# Antibody Fv design against a carboxypeptidase regulatory-like domain protein

The target is a protein from a Lentimicrobiaceae bacterium that contains a carboxypeptidase regulatory-like domain, and the sequence used may be just one domain of it. The site is a largely polar face of β-strands and neighbouring loops, with exposed tyrosines.

Target: MRKLRTFALSLIMLSFVSCNPIEYDMFGTIEGTVLDYGTNKPLEYVSVQLSPGGKNMTTSYDGKFIFEELDANQYSLTVQKNDYETNMKTVNVIASETSSVTITMKKKNY

Starting Fv: VH: QVQLKQSDAELVKPGASVKISCKASGYNFTRYYMHWVKQKPEQGLDWIGYIFLSTGITKYNEKFKDKVTLTADKSSSTASMHLNSLTSEDSAVYFCKRQSQDEDYWGQGTTLTVSS VL: DILMTQSHKFMSTSVGDRVSITCKASQDVNNFLAWYQQKPGRSPKVLIYSATNRHTGVPDRFTGSGSGTDFTLTISNVQSEDLTDYFCQQYFSDHLTFGVGTKLELK

Structure prediction before any mutation:
């Protein structure tokens, strides 16, 4: 179960700082969509590599991918698919937030 | 917790057809491909194809496209593989497997024996 | 199709030894490589994903290394229960392909 991330009311607890610590979700999330550059249609089964950390996954039928439970950091996403040029995108991950990205891929000329 | 339960072993005659099922349980969201794999003794593993459970979208290994039809029933969370025109070369253990980002789940396998 | 080659079908070892099982891909698969253990009559069990990441619950004696085309599964301090089959699988392509496996046997 994730801890609550919204803390507008937590200010009332300032007088109890030593007794009632505020808990925060220390992890961020990347979600993204991979599209064909020429058609803007989703690309499924695109290989998505996350660096650092070595995580990877493939896009689903709607071109989407998600990486959860990431430390706050700057990451690089490398996307690869047969007959497409490899592409790369940098994303900054912030604790308790979801970073959304769109990546396009161009078909190879042949 | 995700579990893949496959149908029981089958003994069938050449020329017949068979359906092997794989029931997924554990979580409501199906954002994963269900892959099917054939394993013959001493010959390793052959990828058959996949189906995306929520949409029914399929892709097949060219080697199996005339032998196999993959289907899915979203209401029962069940993927099925239909094999037609069975021969002794179809005798194998068949697995369903679910691809996930950092986990990989396999069914227990279904043994198909084609014998005259 | 991406051909996965394990050069040794059999390898002999002793309990307590270190053994390395190799796998070569016919083209660059980056780190989209998994290692499996399979005991007779059982389904495969994932040991390593993303070439180097141990799956939850896998003992520390199993280590994956490599990227691109050359991959290695290393088993340190081999235990008797480790004397079984190991194979690699690439999932870089949506057409999954597997190594034929390496059987680890008692010397």
């Amino acid at each position: 179960m994730r801890k609550l991330r919204t803390f507008a009311l937590s200010l009332i607890m300032l007088s109890f700082v030593s007794c009632n610590p505020i808990e925060y979700d220390m992890f961020g999330t990347i979600e993204g969509t991979v599209l064909d550059y020429g058609t803007n249609k989703p690309l499924e089964y695109v290989s998505v590599q996350l660096s650092p950390g070595g995580k990877n996954m493939t896009t689903s039928y709607d071109g989407k991918f998600i990486f959860e439970e990431l430390d706050a950091n700057q990451y690089s996403l490398t996307v690869q698919k047969n007959d497409y040029e490899t592409n790369m995108k940098t994303v900054n991950v912030i604790a308790s937030e979801t970073s959304s990205v769109t990546i396009t891929m161009k078909k190879k000329n042949y | 917790q995700v579990q893949l339960k496959q149908s029981d072993a089958e003994l069938v005659k050449p020329g017949a057809s068979v359906k092997i099922s794989c029931k997924a349980s554990g979580y409501n969201f199906t954002r994963y491909y269900m892959h099917w794999v054939k394993q013959k003794p001493e010959q390793g593993l052959d990828w058959i194809g996949y189906i995306f459970l929520s949409t029914g979208i399929t892709k097949y290994n060219e080697k199996f496209k005339d032998k196999v039809t993959l289907t899915a029933d979203k209401s029962s969370s069940t993927a099925s593989m239909h094999l037609n025109s069975l021969t002794s070369e179809d005798s194998a253990v068949y697995f369903c497997k679910r691809q996930s980002q950092d986990e990989d789940y396999w069914g227990q396998g279904t043994t198909l024996t084609v014998s005259s | 199709d991406i051909l996965m080659t394990q050069s040794h079908k059999f390898m002999s070892t002793s309990v307590g030894d270190r053994v390395s099982i190799t796998c070569k891909a016919s083209q660059d698969v980056n780190n989209f490589l998994a290692w499996y253990q399979q005991k007779p009559g059982r389904s495969p069990k994932v040991l390593i994903y993303s070439a180097t990441n141990r799956h939850t619950g896998v003992p520390d004696r199993f280590t994956g290394s490599g990227s691109g085309t050359d991959f290695t599964l290393t088993i340190s301090n081999v235990q008797s229960e480790d004397l079984t089959d190991y194979f690699c699988q690439q999932y870089f392509s949506d057409h999954l392909t597997f190594g034929v496996g390496t059987k680890l046997e008692l010397k």

All structures here are computer models, and all outcomes are predictions from them, not measurements. Numbering is sequential along each chain rather than by an antibody scheme. Binder residues are labelled heavy or light, and unlabelled residues are the target's. Each mutant was made from and compared with the template, the best design up to that point.

## Light-chain loops and the heavy-chain edge

The first mutant combined heavy Ile57→Val, light Phe32→Ser and light Ser93→Asp. Heavy Ile57 had rested on Tyr61, light Phe32 had covered Ser47, Val48, Gln49 and Asn56, and light Ser93 had grazed Tyr45. The result was a large predicted loss, with no reliable placement of the Fv. Replacing a broad ring with a small polar group may have left the strands poorly covered.

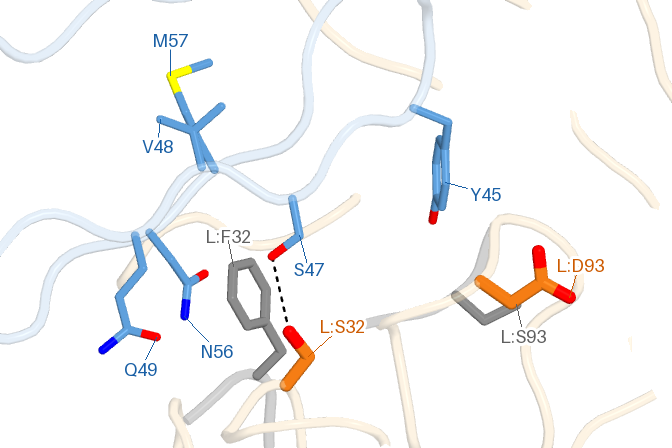
Light Phe32→Ser and light Ser93→Asp near Tyr45, Ser47, Gln49 and Asn56, with old side chains gray, new ones orange and target residues blue. Here and below, any dashes link polar atoms that lie close in one sampled model; the text goes by what most predictions agree on, which may be fewer bonds.

Heavy Ile57→Pro came with heavy Gln99→Glu, changing the residue on Tyr61 and a CDR-H3 glutamine that just reached Tyr45. The modelled interface deteriorated sharply. No dependable complex emerged, so contacts could not explain why.

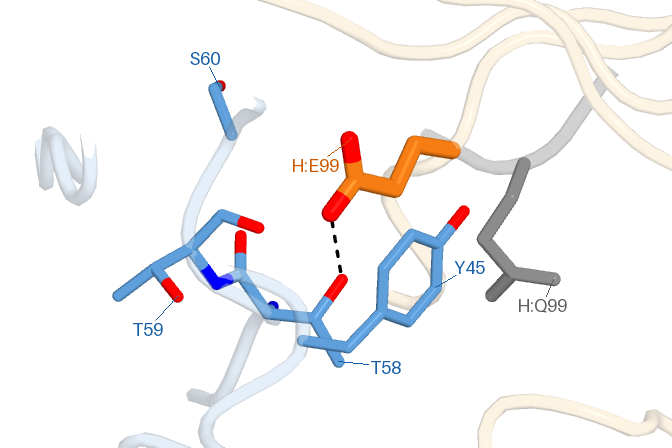
Heavy Gln99→Glu beside Tyr45, Thr58, Thr59 and Ser60.

Light Phe32→Leu and light Phe92→Leu replaced the ring over Ser47 to Gln49 and Asn56 and the ring against Ser47 and Gln80. Light Phe92 had also hydrogen-bonded to Ser47 through its backbone. The pair was predicted to be helpful and became the template. Light Leu32 lay on Ser47 and Gln80, and light Leu92 on Gln80, Lys81 and Asn82. Light Asn30 and light Asn31 lost contacts around Gln49 and Gly54, but light Gln27 bonded to Asn82, heavy Asp102 bonded to the Asn56 backbone, and heavy Gln99 settled on Tyr45. The smaller hydrophobic side chains probably let the Fv reseat.

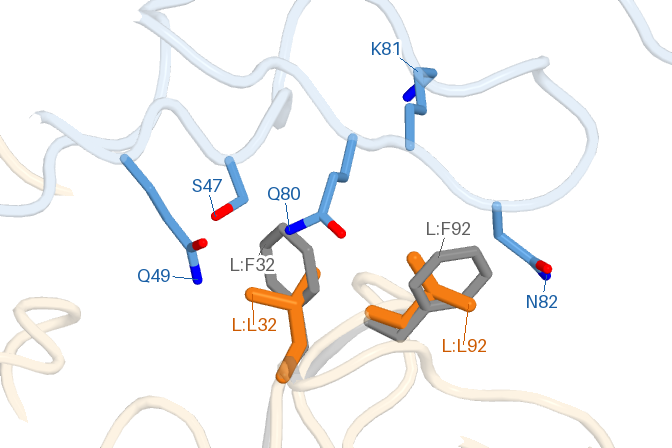
Light Phe32→Leu and light Phe92→Leu near Ser47, Gln80, Lys81 and Asn82, with the old binder laid onto the new pose.

## Around Thr58, Asn56 and Gln80

Heavy Arg31→Met and heavy Gln99→Ser were tried together. The arginine had brushed Ile66, while the glutamine had lain against Tyr45 and Thr58 and hydrogen-bonded to the latter. A large loss was predicted, and the binding position became uncertain. Serine may have been too short to reach Thr58, though the lost positive charge could also have mattered.

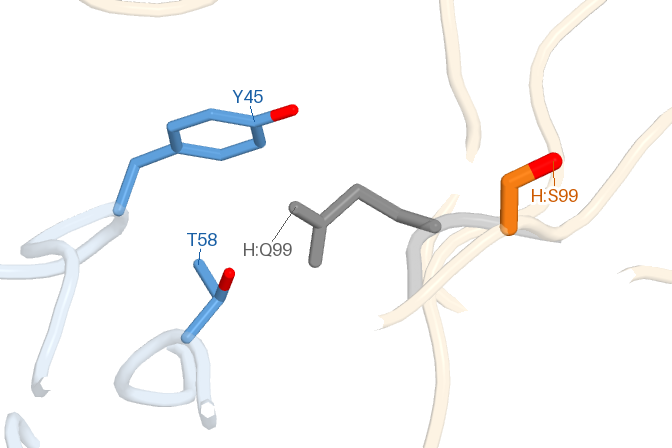
Heavy Gln99→Ser near Tyr45 and Thr58, with the mutant laid onto the template's pose.

Light Tyr49→His altered a framework residue bonded to the Gly54 backbone, and light Leu92→Gln altered the side chain on Gln80, Lys81 and Asn82. This was predicted to be very harmful, and no convincing complex formed. Histidine probably could not match the reach of the tyrosine hydroxyl, and glutamine offered a less hydrophobic surface than leucine.

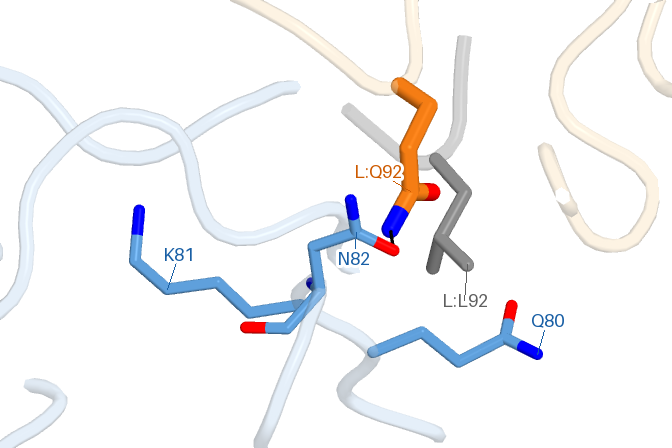
Light Leu92→Gln beside Gln80, Lys81 and Asn82.

Another mutant carried heavy Ile57→Pro, heavy Gln101→Gly and light Ser93→Asp. The old contacts were all faint: heavy Ile57 with Tyr61, heavy Gln101 with Asn56 and Thr58, and light Ser93 with Tyr45 and Asn82. The modelled interface improved, and all three swaps entered the template. Heavy Pro57 packed against Tyr61 and light Asp93 against Asn82, while heavy Gly101 only skimmed Asn56 and heavy Gln99 came off Tyr45. Proline often sits well on aromatic rings, and glycine may have given CDR-H3 room. The proline and aspartate had each appeared in an earlier losing mutant, so their value may depend on their surroundings.

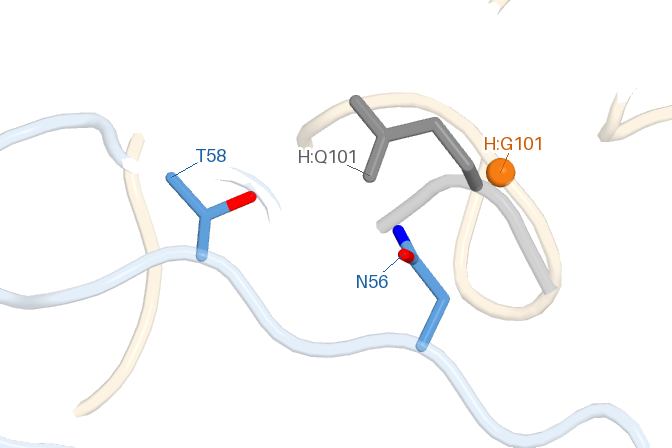
Heavy Gln101→Gly beside Asn56 and Thr58.

Heavy Gly101→Leu added bulk at that slight contact with Asn56, and light Leu32→Ile reshaped the side chain on Ser47 and Gln80. The prediction was a large loss, without a trustworthy pose. Crowding by the new leucine was one possible cause, and a poor fit of isoleucine another.

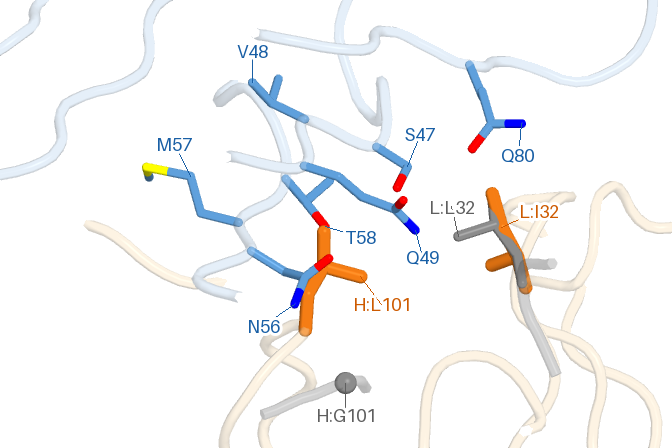
Light Leu32→Ile and heavy Gly101→Leu near Ser47, Asn56, Thr58 and Gln80.

## CDR-H1 and CDR-L1

Heavy Tyr33→Leu, heavy Pro57→Leu and light Ser50→Gly followed. The tyrosine had spanned Tyr45, Thr58 and Ser60 and bonded to the Thr59 backbone, the proline had sat on Tyr61, and the serine had bonded to Gln49. The modelled interface deteriorated severely, leaving no clear pose. Neither leucine nor glycine has a hydroxyl, so lost hydrogen bonds plausibly added to the cost of removing the ring.

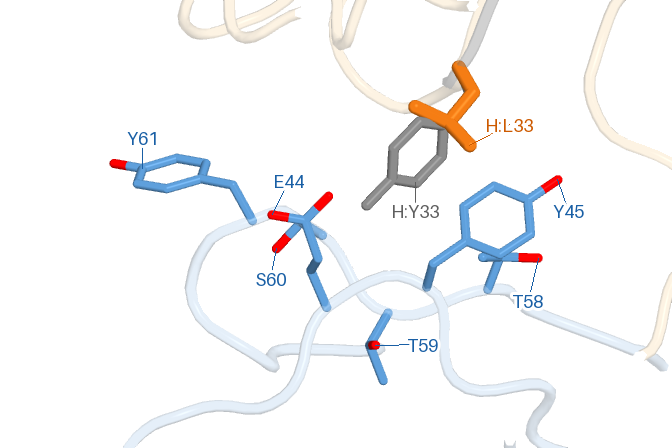
Heavy Tyr33→Leu near Tyr45, Thr58, Thr59 and Ser60, with the mutant laid onto the template's pose.

Heavy Arg31→Ile changed a residue now salt-bridged to Glu68, and heavy His35→Lys changed one that both packed on and hydrogen-bonded to Tyr45. Together they were predicted to be strongly harmful, and the Fv could not be placed with confidence. Isoleucine cannot pair with a carboxylate, and flexible, charged lysine was probably a poor substitute for the compact imidazole ring.

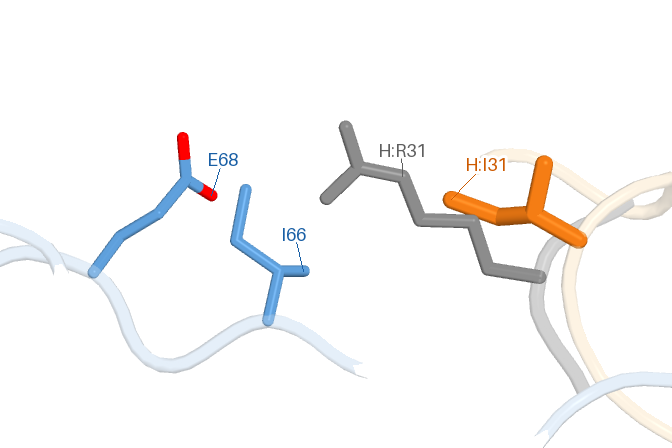
Heavy Arg31→Ile near Ile66 and Glu68, with the mutant laid onto the template's pose.

In CDR-L1, light Asn30→Tyr and light Leu32→Val changed neighbours that both touched Gln80, the leucine also lying on Ser47. The pair was predicted to be harmless but no better, so the template stayed. Light Val32 kept the leucine's partners, and light Tyr30 remained on Gln80 while bonding to Lys108. Heavy Tyr33 gained a bond to Glu44, light Ser50 lost its bond to Gln49, and heavy Asp102 left Lys55 and changed its bond with Asn56. These changes apparently cancelled. Valine branches near the backbone as isoleucine does, so branching alone was unlikely to explain the earlier loss.

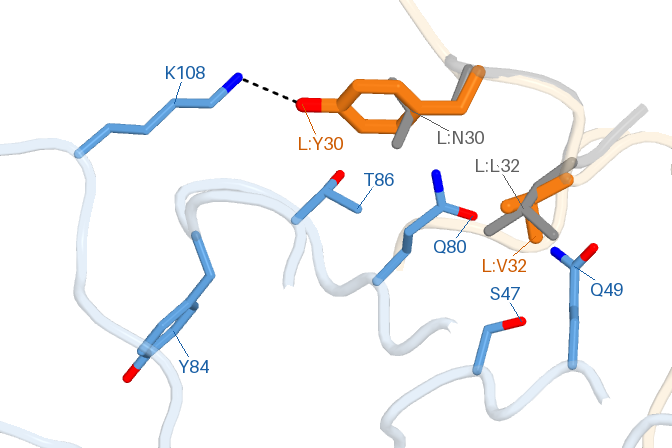
Light Leu32→Val and light Asn30→Tyr near Ser47, Gln80 and Lys108.

## Around Tyr45 and Asn82

Heavy Gln99→Glu was paired with light Asp94→Pro. By now the glutamine only brushed Thr58, and the aspartate lay on Tyr45. A gain was predicted, and this mutant became the template. Heavy Glu99 hydrogen-bonded to Thr58, light Pro94 packed on Tyr45, and light Asp93 gained a bond to Asn82. A carboxylate accepts hydrogen bonds well from threonine, and proline may have both suited the tyrosine ring and steadied CDR-L3. Heavy Glu99 and heavy Pro57 had been a losing pair on the starting design, so the intervening swaps or light Pro94 presumably made them workable.

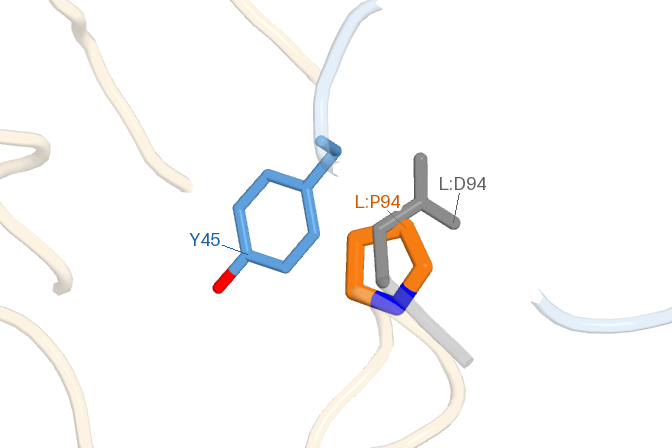
Light Asp94→Pro against Tyr45.

Heavy Tyr50→Arg replaced a ring that lay on Tyr45 and bonded to Glu44, while light Leu92→Phe restored the original residue where leucine touched Lys81 and Asn82. The predicted loss was large, with no settled pose. Arginine might have paired with Glu44 but lacked the aromatic ring, and phenylalanine may no longer have fitted the reseated light chain.

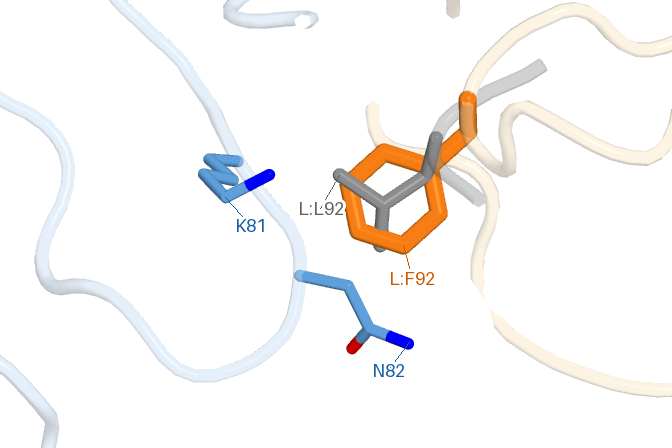
Light Leu92→Phe beside Lys81 and Asn82.

Heavy Tyr50→Phe, heavy Gly101→Ser and heavy Asp102→Ser came as a set. The tyrosine had contacted Glu44 and Tyr45, the glycine had skimmed Asn56, and the aspartate had lain on Lys55 and Asn56 with a bond to the Asn56 backbone. The set was predicted to be harmful and was dropped. Heavy Phe50 kept Tyr45 but lost Glu44, and heavy Ser101 packed on Asn56. Heavy Ser102 kept the backbone bond without the packing, and removing a negative charge beside Lys55 may have cost something too.

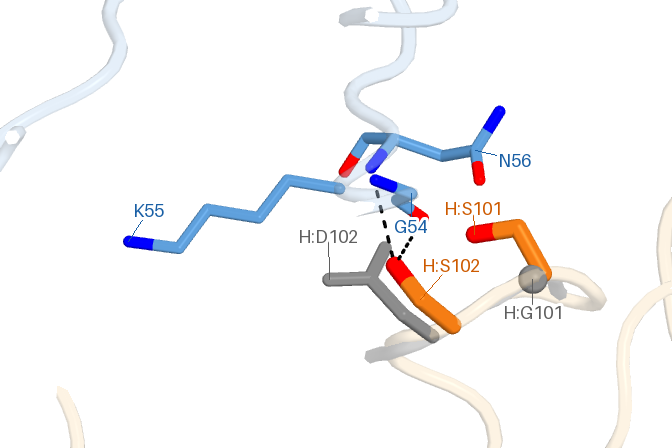
Heavy Asp102→Ser and heavy Gly101→Ser near Gly54, Lys55 and Asn56.

Heavy Tyr50→Phe was also combined with heavy Ser100→Asn and light Leu96→Phe. Besides the tyrosine on Glu44 and Tyr45, this changed residues at the fringes of Asn56 and Tyr45, respectively. The modelled interface was about as good as before, and the template was retained. Heavy Phe50 again held Tyr45 without bonding to Glu44, the other new residues stayed marginal, and heavy Asp102 stopped packing on Asn56. The hydroxyl thus seemed dispensable, which pointed to the CDR-H3 serines as the likelier cause of the previous loss.

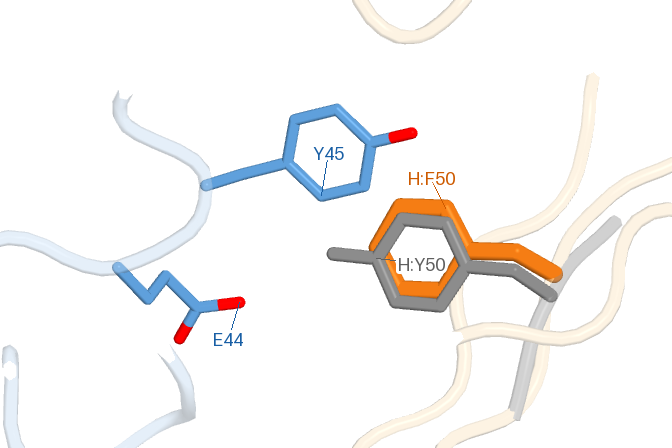
Heavy Tyr50→Phe beside Glu44 and Tyr45.

Heavy His35→Arg and light Leu92→Tyr enlarged the residue bonded to and packed on Tyr45 and the one against Lys81 and Asn82. This gave a large predicted loss and no credible placement. Either position may have lacked room for the larger side chain.

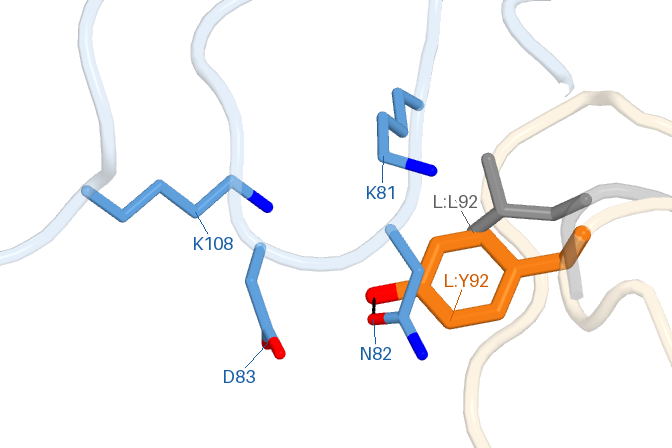
Light Leu92→Tyr near Lys81, Asn82, Asp83 and Lys108.

Heavy His35→Met and heavy Tyr50→Val replaced rings that lay on Tyr45, the first also bonded to it and the second to Glu44. The modelled interface deteriorated greatly. Neither new residue held a consistent contact, and the Fv shifted. Heavy Lys59 formed a salt bridge with Glu44, but heavy Glu99 lost Thr58 and heavy Asp102 lost Asn56. The rings around Tyr45 had probably helped position CDR-H3 on the target as well.

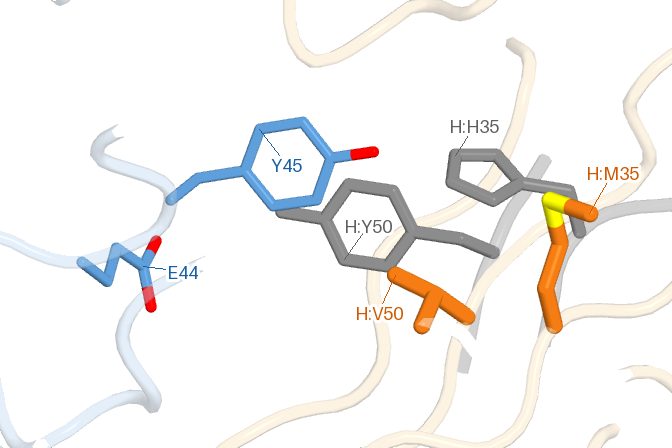
Heavy Tyr50→Val and heavy His35→Met near Glu44 and Tyr45.

## The resulting Fv

The best design was the template established by heavy Gln99→Glu and light Asp94→Pro. It also carried heavy Ile57→Pro, heavy Gln101→Gly, light Phe32→Leu, light Phe92→Leu and light Ser93→Asp. It was predicted to be far better than the start, with a confidently modelled interface.

Final Fv: VH: QVQLKQSDAELVKPGASVKISCKASGYNFTRYYMHWVKQKPEQGLDWIGYIFLSTGPTKYNEKFKDKVTLTADKSSSTASMHLNSLTSEDSAVYFCKRESGDEDYWGQGTTLTVSS VL: DILMTQSHKFMSTSVGDRVSITCKASQDVNNLLAWYQQKPGRSPKVLIYSATNRHTGVPDRFTGSGSGTDFTLTISNVQSEDLTDYFCQQYLDPHLTFGVGTKLELK

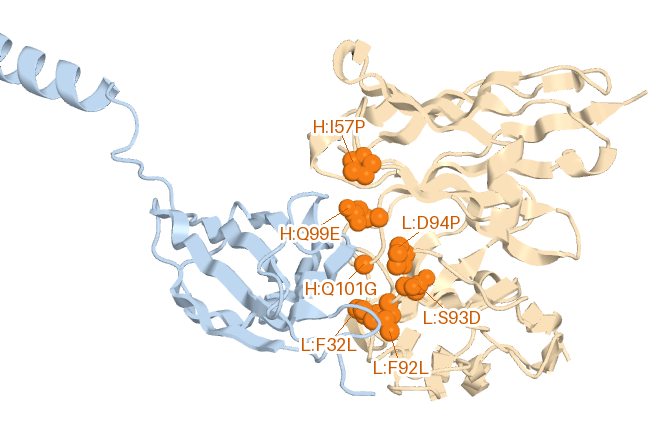
The whole final complex, with the target pale blue, the binder pale orange and side chains that differ from the start as orange spheres.

## What the target wants

Every mutant combined swaps, so preferences at single positions are inferences. The predictions favor surrounding Tyr45 with rings: heavy Tyr33, heavy His35, tyrosine or phenylalanine at heavy 50, and light Pro94. Heavy Phe52 and heavy Pro57 cover Tyr61, while heavy Arg31 supplies a positive charge for Glu68. In CDR-H3, the favored pattern is glutamate at heavy 99 for Thr58, glycine at heavy 101, and aspartate at heavy 102 beside Lys55 and Asn56.

On the light chain, the predictions favor moderate hydrophobic bulk, with leucine or possibly valine at light 32 for Ser47 and Gln80, and leucine at light 92 for Lys81 and Asn82. Polar partners complete the face: light Asn30, light Asn31 and light Ser50 for Gln49 and Gln80, light Tyr49 for the Gly54 backbone, and light Gln27 and light Asp93 for Asn82.

The predictions argue against removing the rings around Tyr45, putting long basic side chains at heavy 35 or heavy 50, dropping the charge at heavy 31 or heavy 102, enlarging heavy Gly101, and replacing light Leu92 with an aromatic or polar residue.